Researcher: The starting design is a 63-residue minibinder against an ankyrin repeat protein from Stenotrophomonas. How does it sit?

Target sequence: MLPCSPGPQTLAQLRGHSNYLAVMEALDPAVRTCSLAQAMRGSALIGNIAGVLALLDAGVPATSSDLEAALISVQPGGLAAARLLFDAGARLAHVH

Starting design: SPEKAEREYIDRQMLRALEIAREEVKKGSPYKEAIVSKLKIVVKSPEVSEKVKKRIREILALA

The two are predicted to dock like this:
């Protein structure tokens, strides 16, 4: 479970977009209250491929934190999510 | 069937992602240990195809 609260600017960015309902339905209930950036990372970590795809389709940028979460996820879906995030431009950071 | 097509799509993305994992393991990336630990868990999952498991075992042999 991801402890987070929604970011007002992230939800406002999706409100009124045709993608809003598709994103909310694809997201795991535990991440629905998160900001869209936190929802991307959380979807990657739990292996929710549909959530990652929906967020990418909504224009949420793929970050190195998202790719890292997908690669270290113990869920098999995390591997597929990692490829999707990589294809969307995410790269592993060299600093840690 | 739609279920078969979805499973094949997911397998394909997993195989493509394993090339990222292979490269990180080969070059000794700071992510190597975390990737190896996750792959040791994923290779045991009954939901993962044997094709994907075989590729995982090949990567684990590099570590």
């Amino acid at each position: 479970m991801l402890p987070c609260s929604p970011g007002p600017q992230t939800l406002a960015q999706l409100r009124g977009h045709s993608n809003y309902l598709a994103v909310m339905e694809a997201l795991d209930p535990a991440v629905r209250t998160c900001s869209l950036a936190q929802a991307m990372r959380g979807s990657a970590l739990i292996g929710n491929i549909a959530g990652v795809l929906a967020l990418l389709d909504a224009g949420v940028p793929a970050t190195s934190s998202d790719l890292e979460a997908a690669l270290i996820s113990v869920q098999p879906g995390g591997l597929a999510a990692a490829r999707l995030l990589f294809d969307a431009g995410a790269r592993l950071a060299h600093v840690h | 069937s739609p279920e078969k097509a979805e499973r094949e799509y997911i397998d394909r993305q997993m195989l493509r992602a394993l090339e990222i994992a292979r490269e990180e393991v080969k070059k000794g990336s700071p992510y190597k240990e975390a990737i190896v630990s996750k792959l040791k868990i994923v290779v045991k999952s009954p939901e993962v195809s044997e094709k994907v498991k075989k590729r995982i075992r090949e990567i684990l042999a590099l570590a």

Modeller: It has no reliable placement on the target. All effects on binding here, like the structures, are computed and not measured. The start is our reference until a mutant outranks it.

Researcher: What does aspartate in place of Met14, in the binder's first helix, do?

Modeller: It ranks worse. A hydrophobic side chain becomes charged, but neither pose is certain enough for contacts to explain the result.

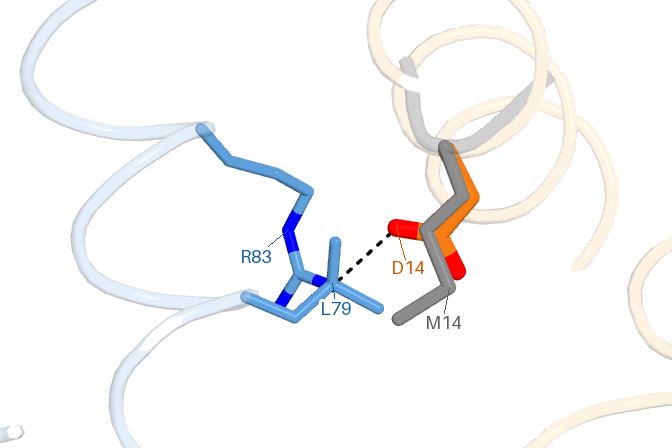
Aspartate in place of Met14 near target Leu79 and Arg83, with the old binder laid onto the new pose (old side chain gray, new orange, target residues blue). In every panel, a dashed line is a polar contact in that particular model; some don't hold up in repeat predictions, and the text doesn't count them.

Researcher: And methionine in place of Tyr31, in the loop after that helix?

Modeller: Predicted affinity decreases. An aromatic ring and its hydroxyl are removed, again with no dependable contacts to interpret.

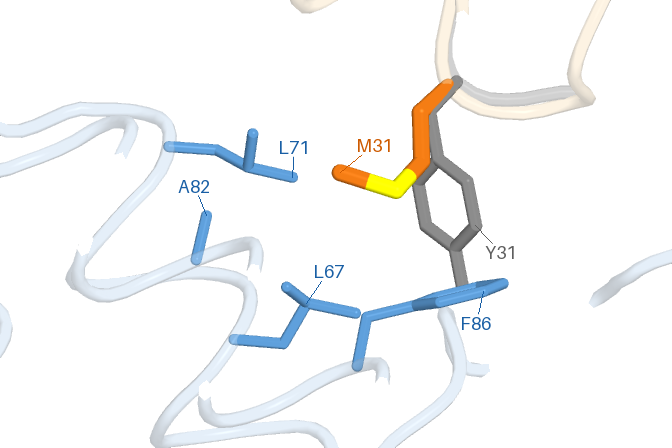
Methionine in place of Tyr31 near target Leu71 and Phe86, overlaid on the new pose.

Researcher: Glycine in place of Arg16, in the first helix?

Modeller: This mutant is predicted to bind better and becomes the reference. A defined pose appears, with Gly16 grazing target Arg83. Removing arginine may relieve crowding or repulsion between positive charges.

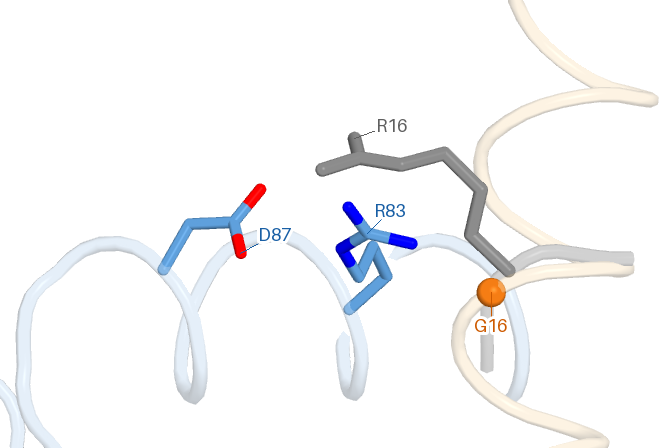
Glycine in place of Arg16, with target Arg83 and Asp87.

Researcher: With Gly16 kept, what about asparagine in place of Met14?

Modeller: It ranks far worse. Met14 rests against target Pro76, Leu79 and Ala80. The shorter, polar asparagine probably cannot reproduce that packing, and the pose becomes uncertain.

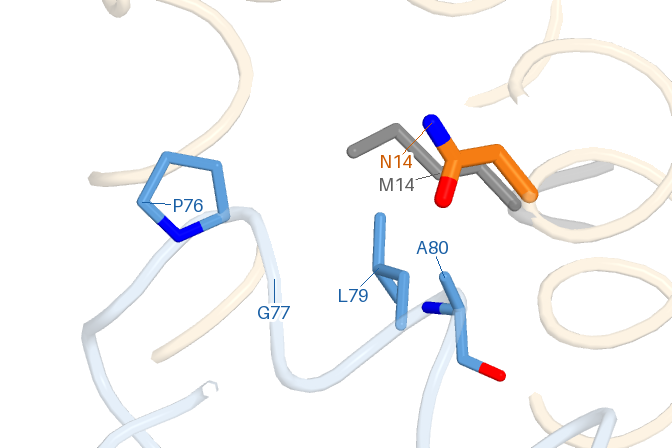
Asparagine in place of Met14, with target Pro76, Leu79 and Ala80.

Researcher: Alanine in place of Gly16, with phenylalanine in place of Leu18?

Modeller: Predicted affinity decreases sharply, and no clear pose remains. In the reference, these first-helix residues meet target Arg83 and Leu79 respectively. Either larger side chain could crowd the interface.

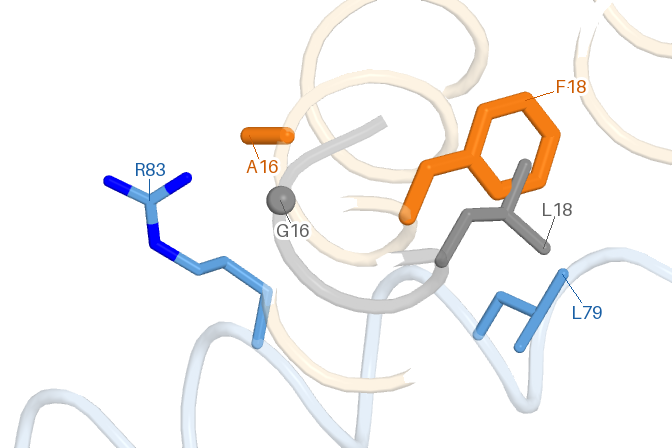
Alanine in place of Gly16 and phenylalanine in place of Leu18, with target Leu79 and Arg83.

Researcher: Aspartate in place of Gln13, plus histidine in place of Tyr31?

Modeller: The pair is computed to be strongly unfavorable. First-helix Gln13 lies against target Ala80, Arg83 and Leu84, and Tyr31 against target Glu68 and Leu92. The mutant cannot be placed reliably, perhaps because of a partly buried charge or the smaller ring.

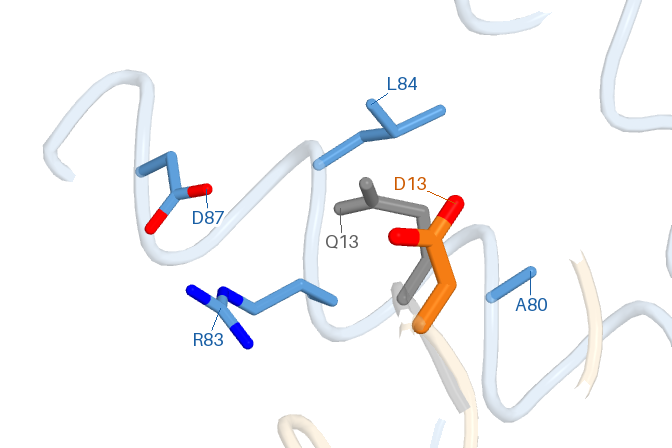
Aspartate in place of Gln13, with target Ala80, Arg83 and Leu84.

Researcher: Phenylalanine in place of both Ala34 and Glu47?

Modeller: That ranks far worse and leaves the pose unresolved. Second-helix Ala34 sits against target Ile72, while loop residue Glu47 only brushes target Pro76. A ring may not fit where alanine does, though the two effects cannot be separated.

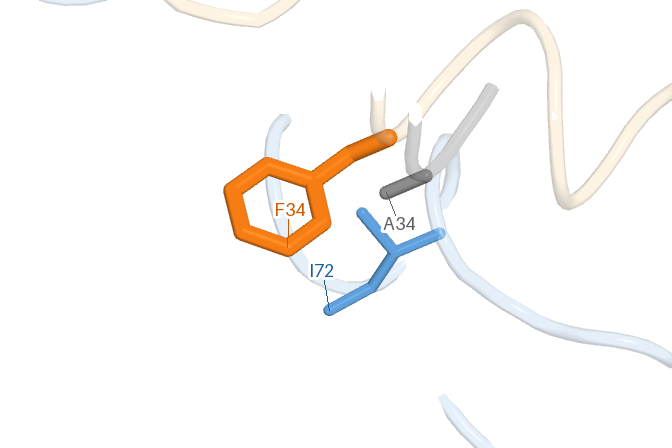
Phenylalanine in place of Ala34, with target Ile72.

Researcher: Leucine in place of Gln13?

Modeller: Predicted affinity increases greatly, making this the reference. Leucine meets the same target residues, Ala80, Arg83 and Leu84, and probably suits their nonpolar surfaces, including arginine's carbon chain, better than an amide does. The binder's Gly16 backbone also gains a hydrogen bond to target Arg83, while its Lys38 loses contact with target Leu79.

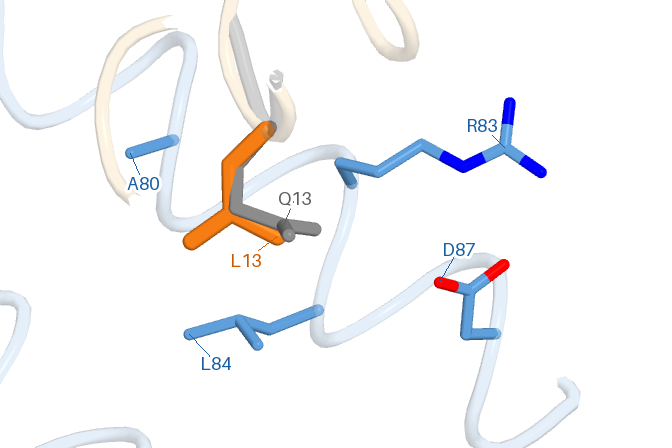
Leucine in place of Gln13, with target Ala80, Arg83 and Leu84.

Researcher: Tyrosine in place of Leu18, with arginine in place of Val42?

Modeller: This mutant is predicted to bind far worse, with no trustworthy pose. Leu18 contacts target Leu79, and second-helix Val42 contacts target Pro76. Both substitutions bring bulk and polarity to nonpolar contacts, so either could be responsible.

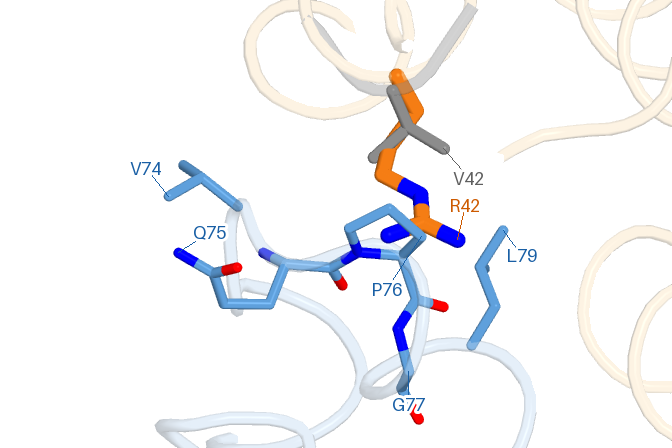
Arginine in place of Val42 near target Val74 and Pro76, overlaid on the earlier pose.

Researcher: Leucine in place of Glu24, late in the first helix?

Modeller: It ranks worse. Both side chains touch target Leu92, but binder Tyr31 loses its hydrogen bond to the backbone of target Ala93, which may account for the cost.

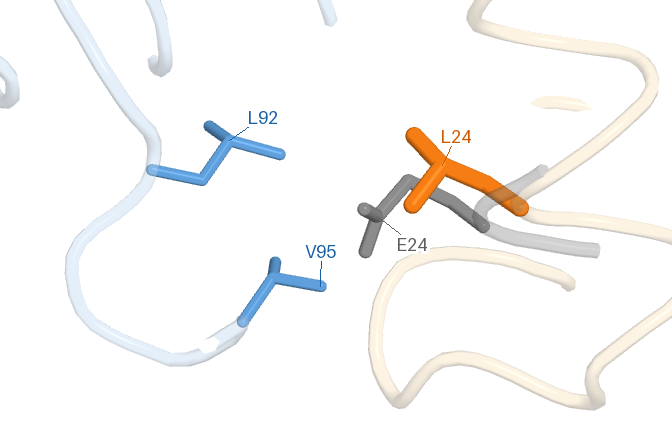
Leucine in place of Glu24, with target Leu92 and Val95.

Researcher: Aspartate in place of Met14, together with isoleucine in place of Tyr31?

Modeller: The pair ranks better, and both enter the reference. Asp14 keeps contact with target Leu79 and trades packing against Pro76 and Ala80 for a hydrogen bond to the Ala80 backbone. Ile31 gives up tyrosine's hydrogen bonds to target Glu68 and Ala93, but still touches Glu68 and Leu92 and adds Ile72. Binder Ile20, Ala34 and Glu47 pick up target Leu71, Ile72 and Pro76 respectively, while binder Ile10 and Leu39 lose target Ile49 and Leu79. Aspartate alone ranks worse in the starting design, so either context matters or isoleucine offsets it.

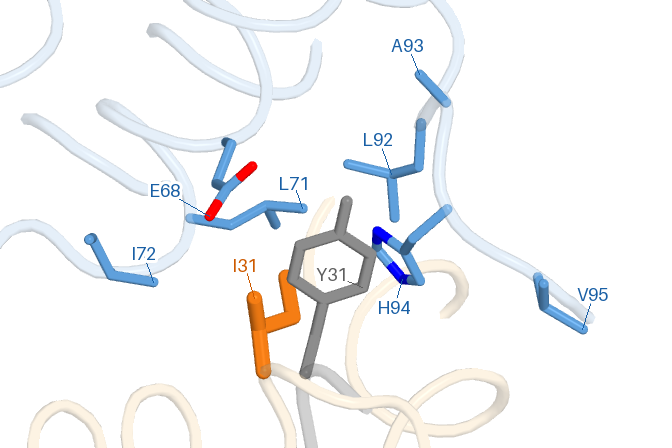
Isoleucine in place of Tyr31, with target Glu68, Ile72 and Leu92.

Researcher: Glutamate in place of Ile41, in the second helix?

Modeller: Predicted affinity decreases steeply. Isoleucine nestles against target Val74, which glutamate hardly reaches, and binder Ile31 loses target Leu92. This nonpolar spot seems poorly suited to a charge.

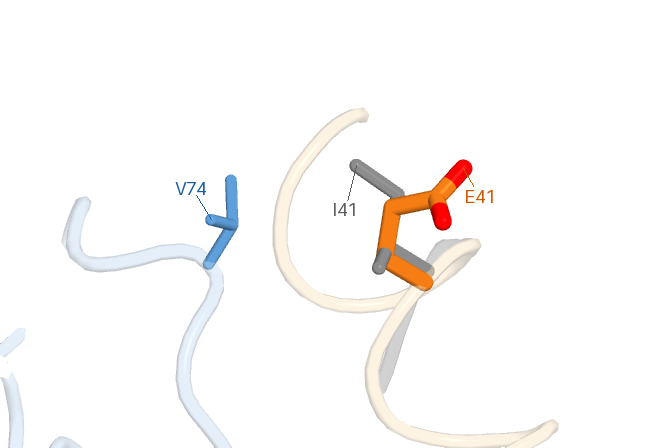
Glutamate in place of Ile41, with target Val74.

Researcher: Phenylalanine in place of Leu13?

Modeller: It ranks far worse, and its placement is doubtful. The rigid ring may fit poorly where leucine lies among target Ala80, Arg83 and Leu84.

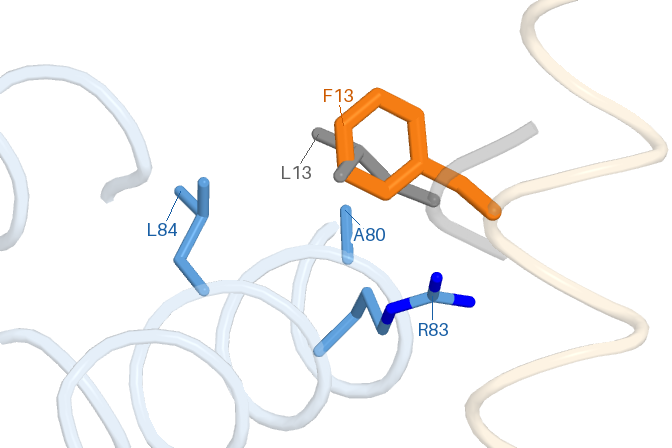
Phenylalanine in place of Leu13, with target Ala80, Arg83 and Leu84.

Researcher: Lysine in place of Leu13?

Modeller: That is computed to be highly unfavorable, with no settled pose. It would replace leucine's hydrophobic packing with a positive charge beside target Arg83, a likely mismatch.

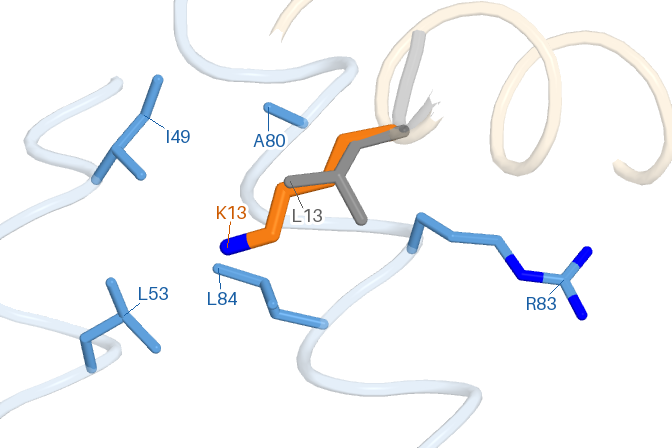
Lysine in place of Leu13 near target Ala80, Arg83 and Leu84, overlaid on the earlier pose.

Researcher: Tryptophan in place of Glu47?

Modeller: It ranks about the same, so Glu47 stays. Glutamate leans on target Pro76, whereas the large ring only skims it, apparently adding little.

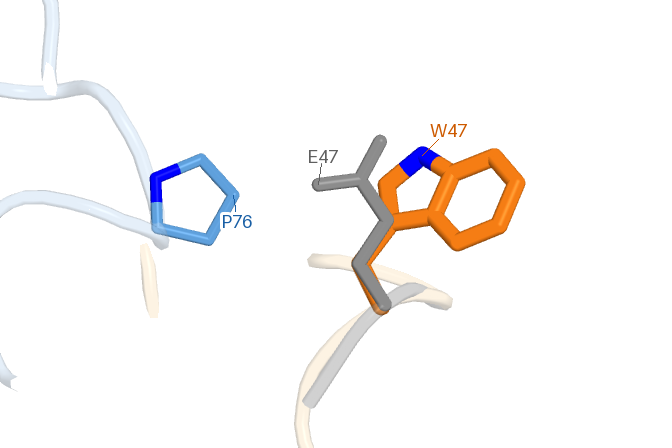
Tryptophan in place of Glu47, with target Pro76.

Researcher: Tyrosine in place of Leu13?

Modeller: The mutant is predicted to bind worse. Tyrosine retains contact with target Ala80, Arg83 and Leu84, presumably with a poorer fit. The contacts do not explain why it costs less than phenylalanine.

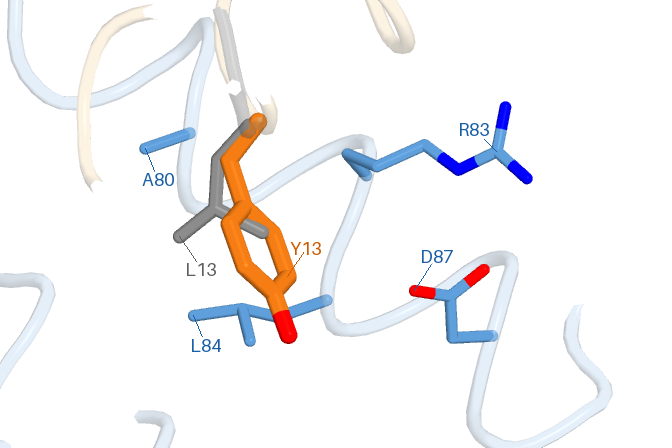
Tyrosine in place of Leu13, with target Ala80, Arg83 and Leu84.

Researcher: Glutamate in place of Ala17, with valine in place of Ile20?

Modeller: Predicted affinity decreases greatly, and the pose is no longer clear. On the first helix, Ala17 faces target Leu79, and Ile20 meets target Leu71 and Phe86. Burying a charge, shortening a hydrophobic side chain, or both could explain it.

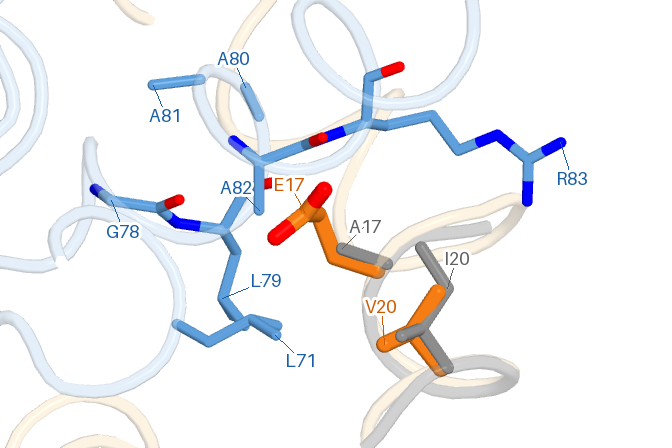
Glutamate in place of Ala17 and valine in place of Ile20 near target Leu71 and Leu79, overlaid on the earlier pose.

Researcher: Isoleucine in place of Leu13, plus glutamate in place of Pro30?

Modeller: This ranks far worse and lacks a convincing pose. Isoleucine branches nearer the backbone and may fit leucine's site poorly. Pro30 only grazes target Val95 but could shape the binder's loop, so the cause remains open.

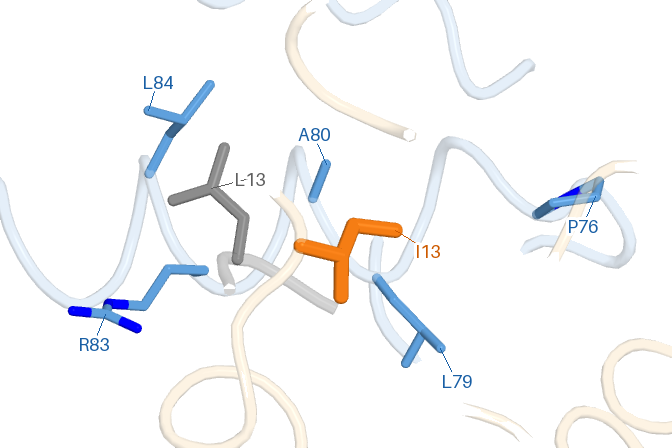
Isoleucine in place of Leu13, with target Ala80, Arg83 and Leu84.

Researcher: Methionine in place of Glu24?

Modeller: Predicted affinity is essentially unchanged, and the reference stands. Methionine preserves glutamate's contact with target Leu92, although binder Ile31 loses its own contact there.

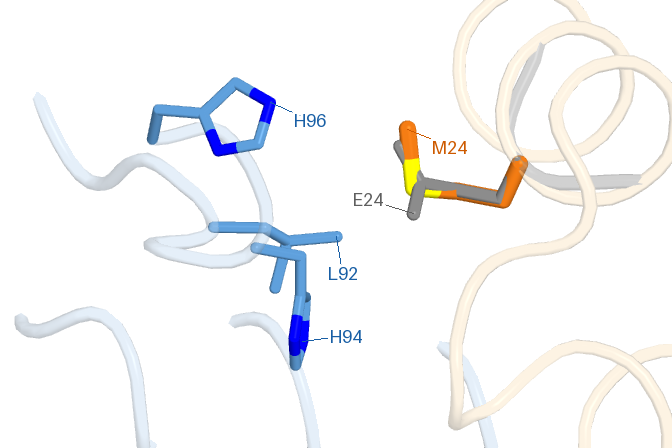
Methionine in place of Glu24, with target Leu92, His94 and His96.

Researcher: Which design ranks best overall?

Modeller: The one carrying Leu13, Asp14, Gly16 and Ile31. It ranks far better than the start and has a confidently predicted interface.

Final design: SPEKAEREYIDRLDLGALEIAREEVKKGSPIKEAIVSKLKIVVKSPEVSEKVKKRIREILALA

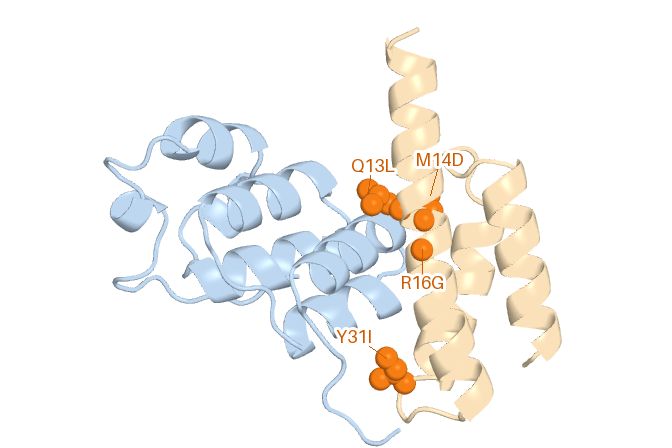
The final complex, with the target pale blue, the binder pale orange and side chains that differ from the start as orange spheres.

Researcher: What does this target want from a binder?

Modeller: The predictions favor closely fitted, mostly nonpolar contacts. The clearest preferences are leucine at binder position 13, against target Ala80, Arg83 and Leu84; glycine over arginine at 16, where the backbone bonds to target Arg83; and isoleucine over glutamate at 41, against target Val74. Binder Asp14 and Ile31 are supported only as a pair.

Double mutants suggest, less directly, keeping binder Ala17 and Ala34 small and retaining the aliphatic Leu18, Ile20 and Val42. Binder Lys38 hydrogen-bonds to the backbones of target Ala70, Leu71 and Ser73, though no mutant tests it. Positions 24 and 47 tolerate some change without predicted gain. The predictions argue against aromatic rings or lysine at 13, positive charge beside target Arg83, and added bulk or charge at the snug nonpolar contacts.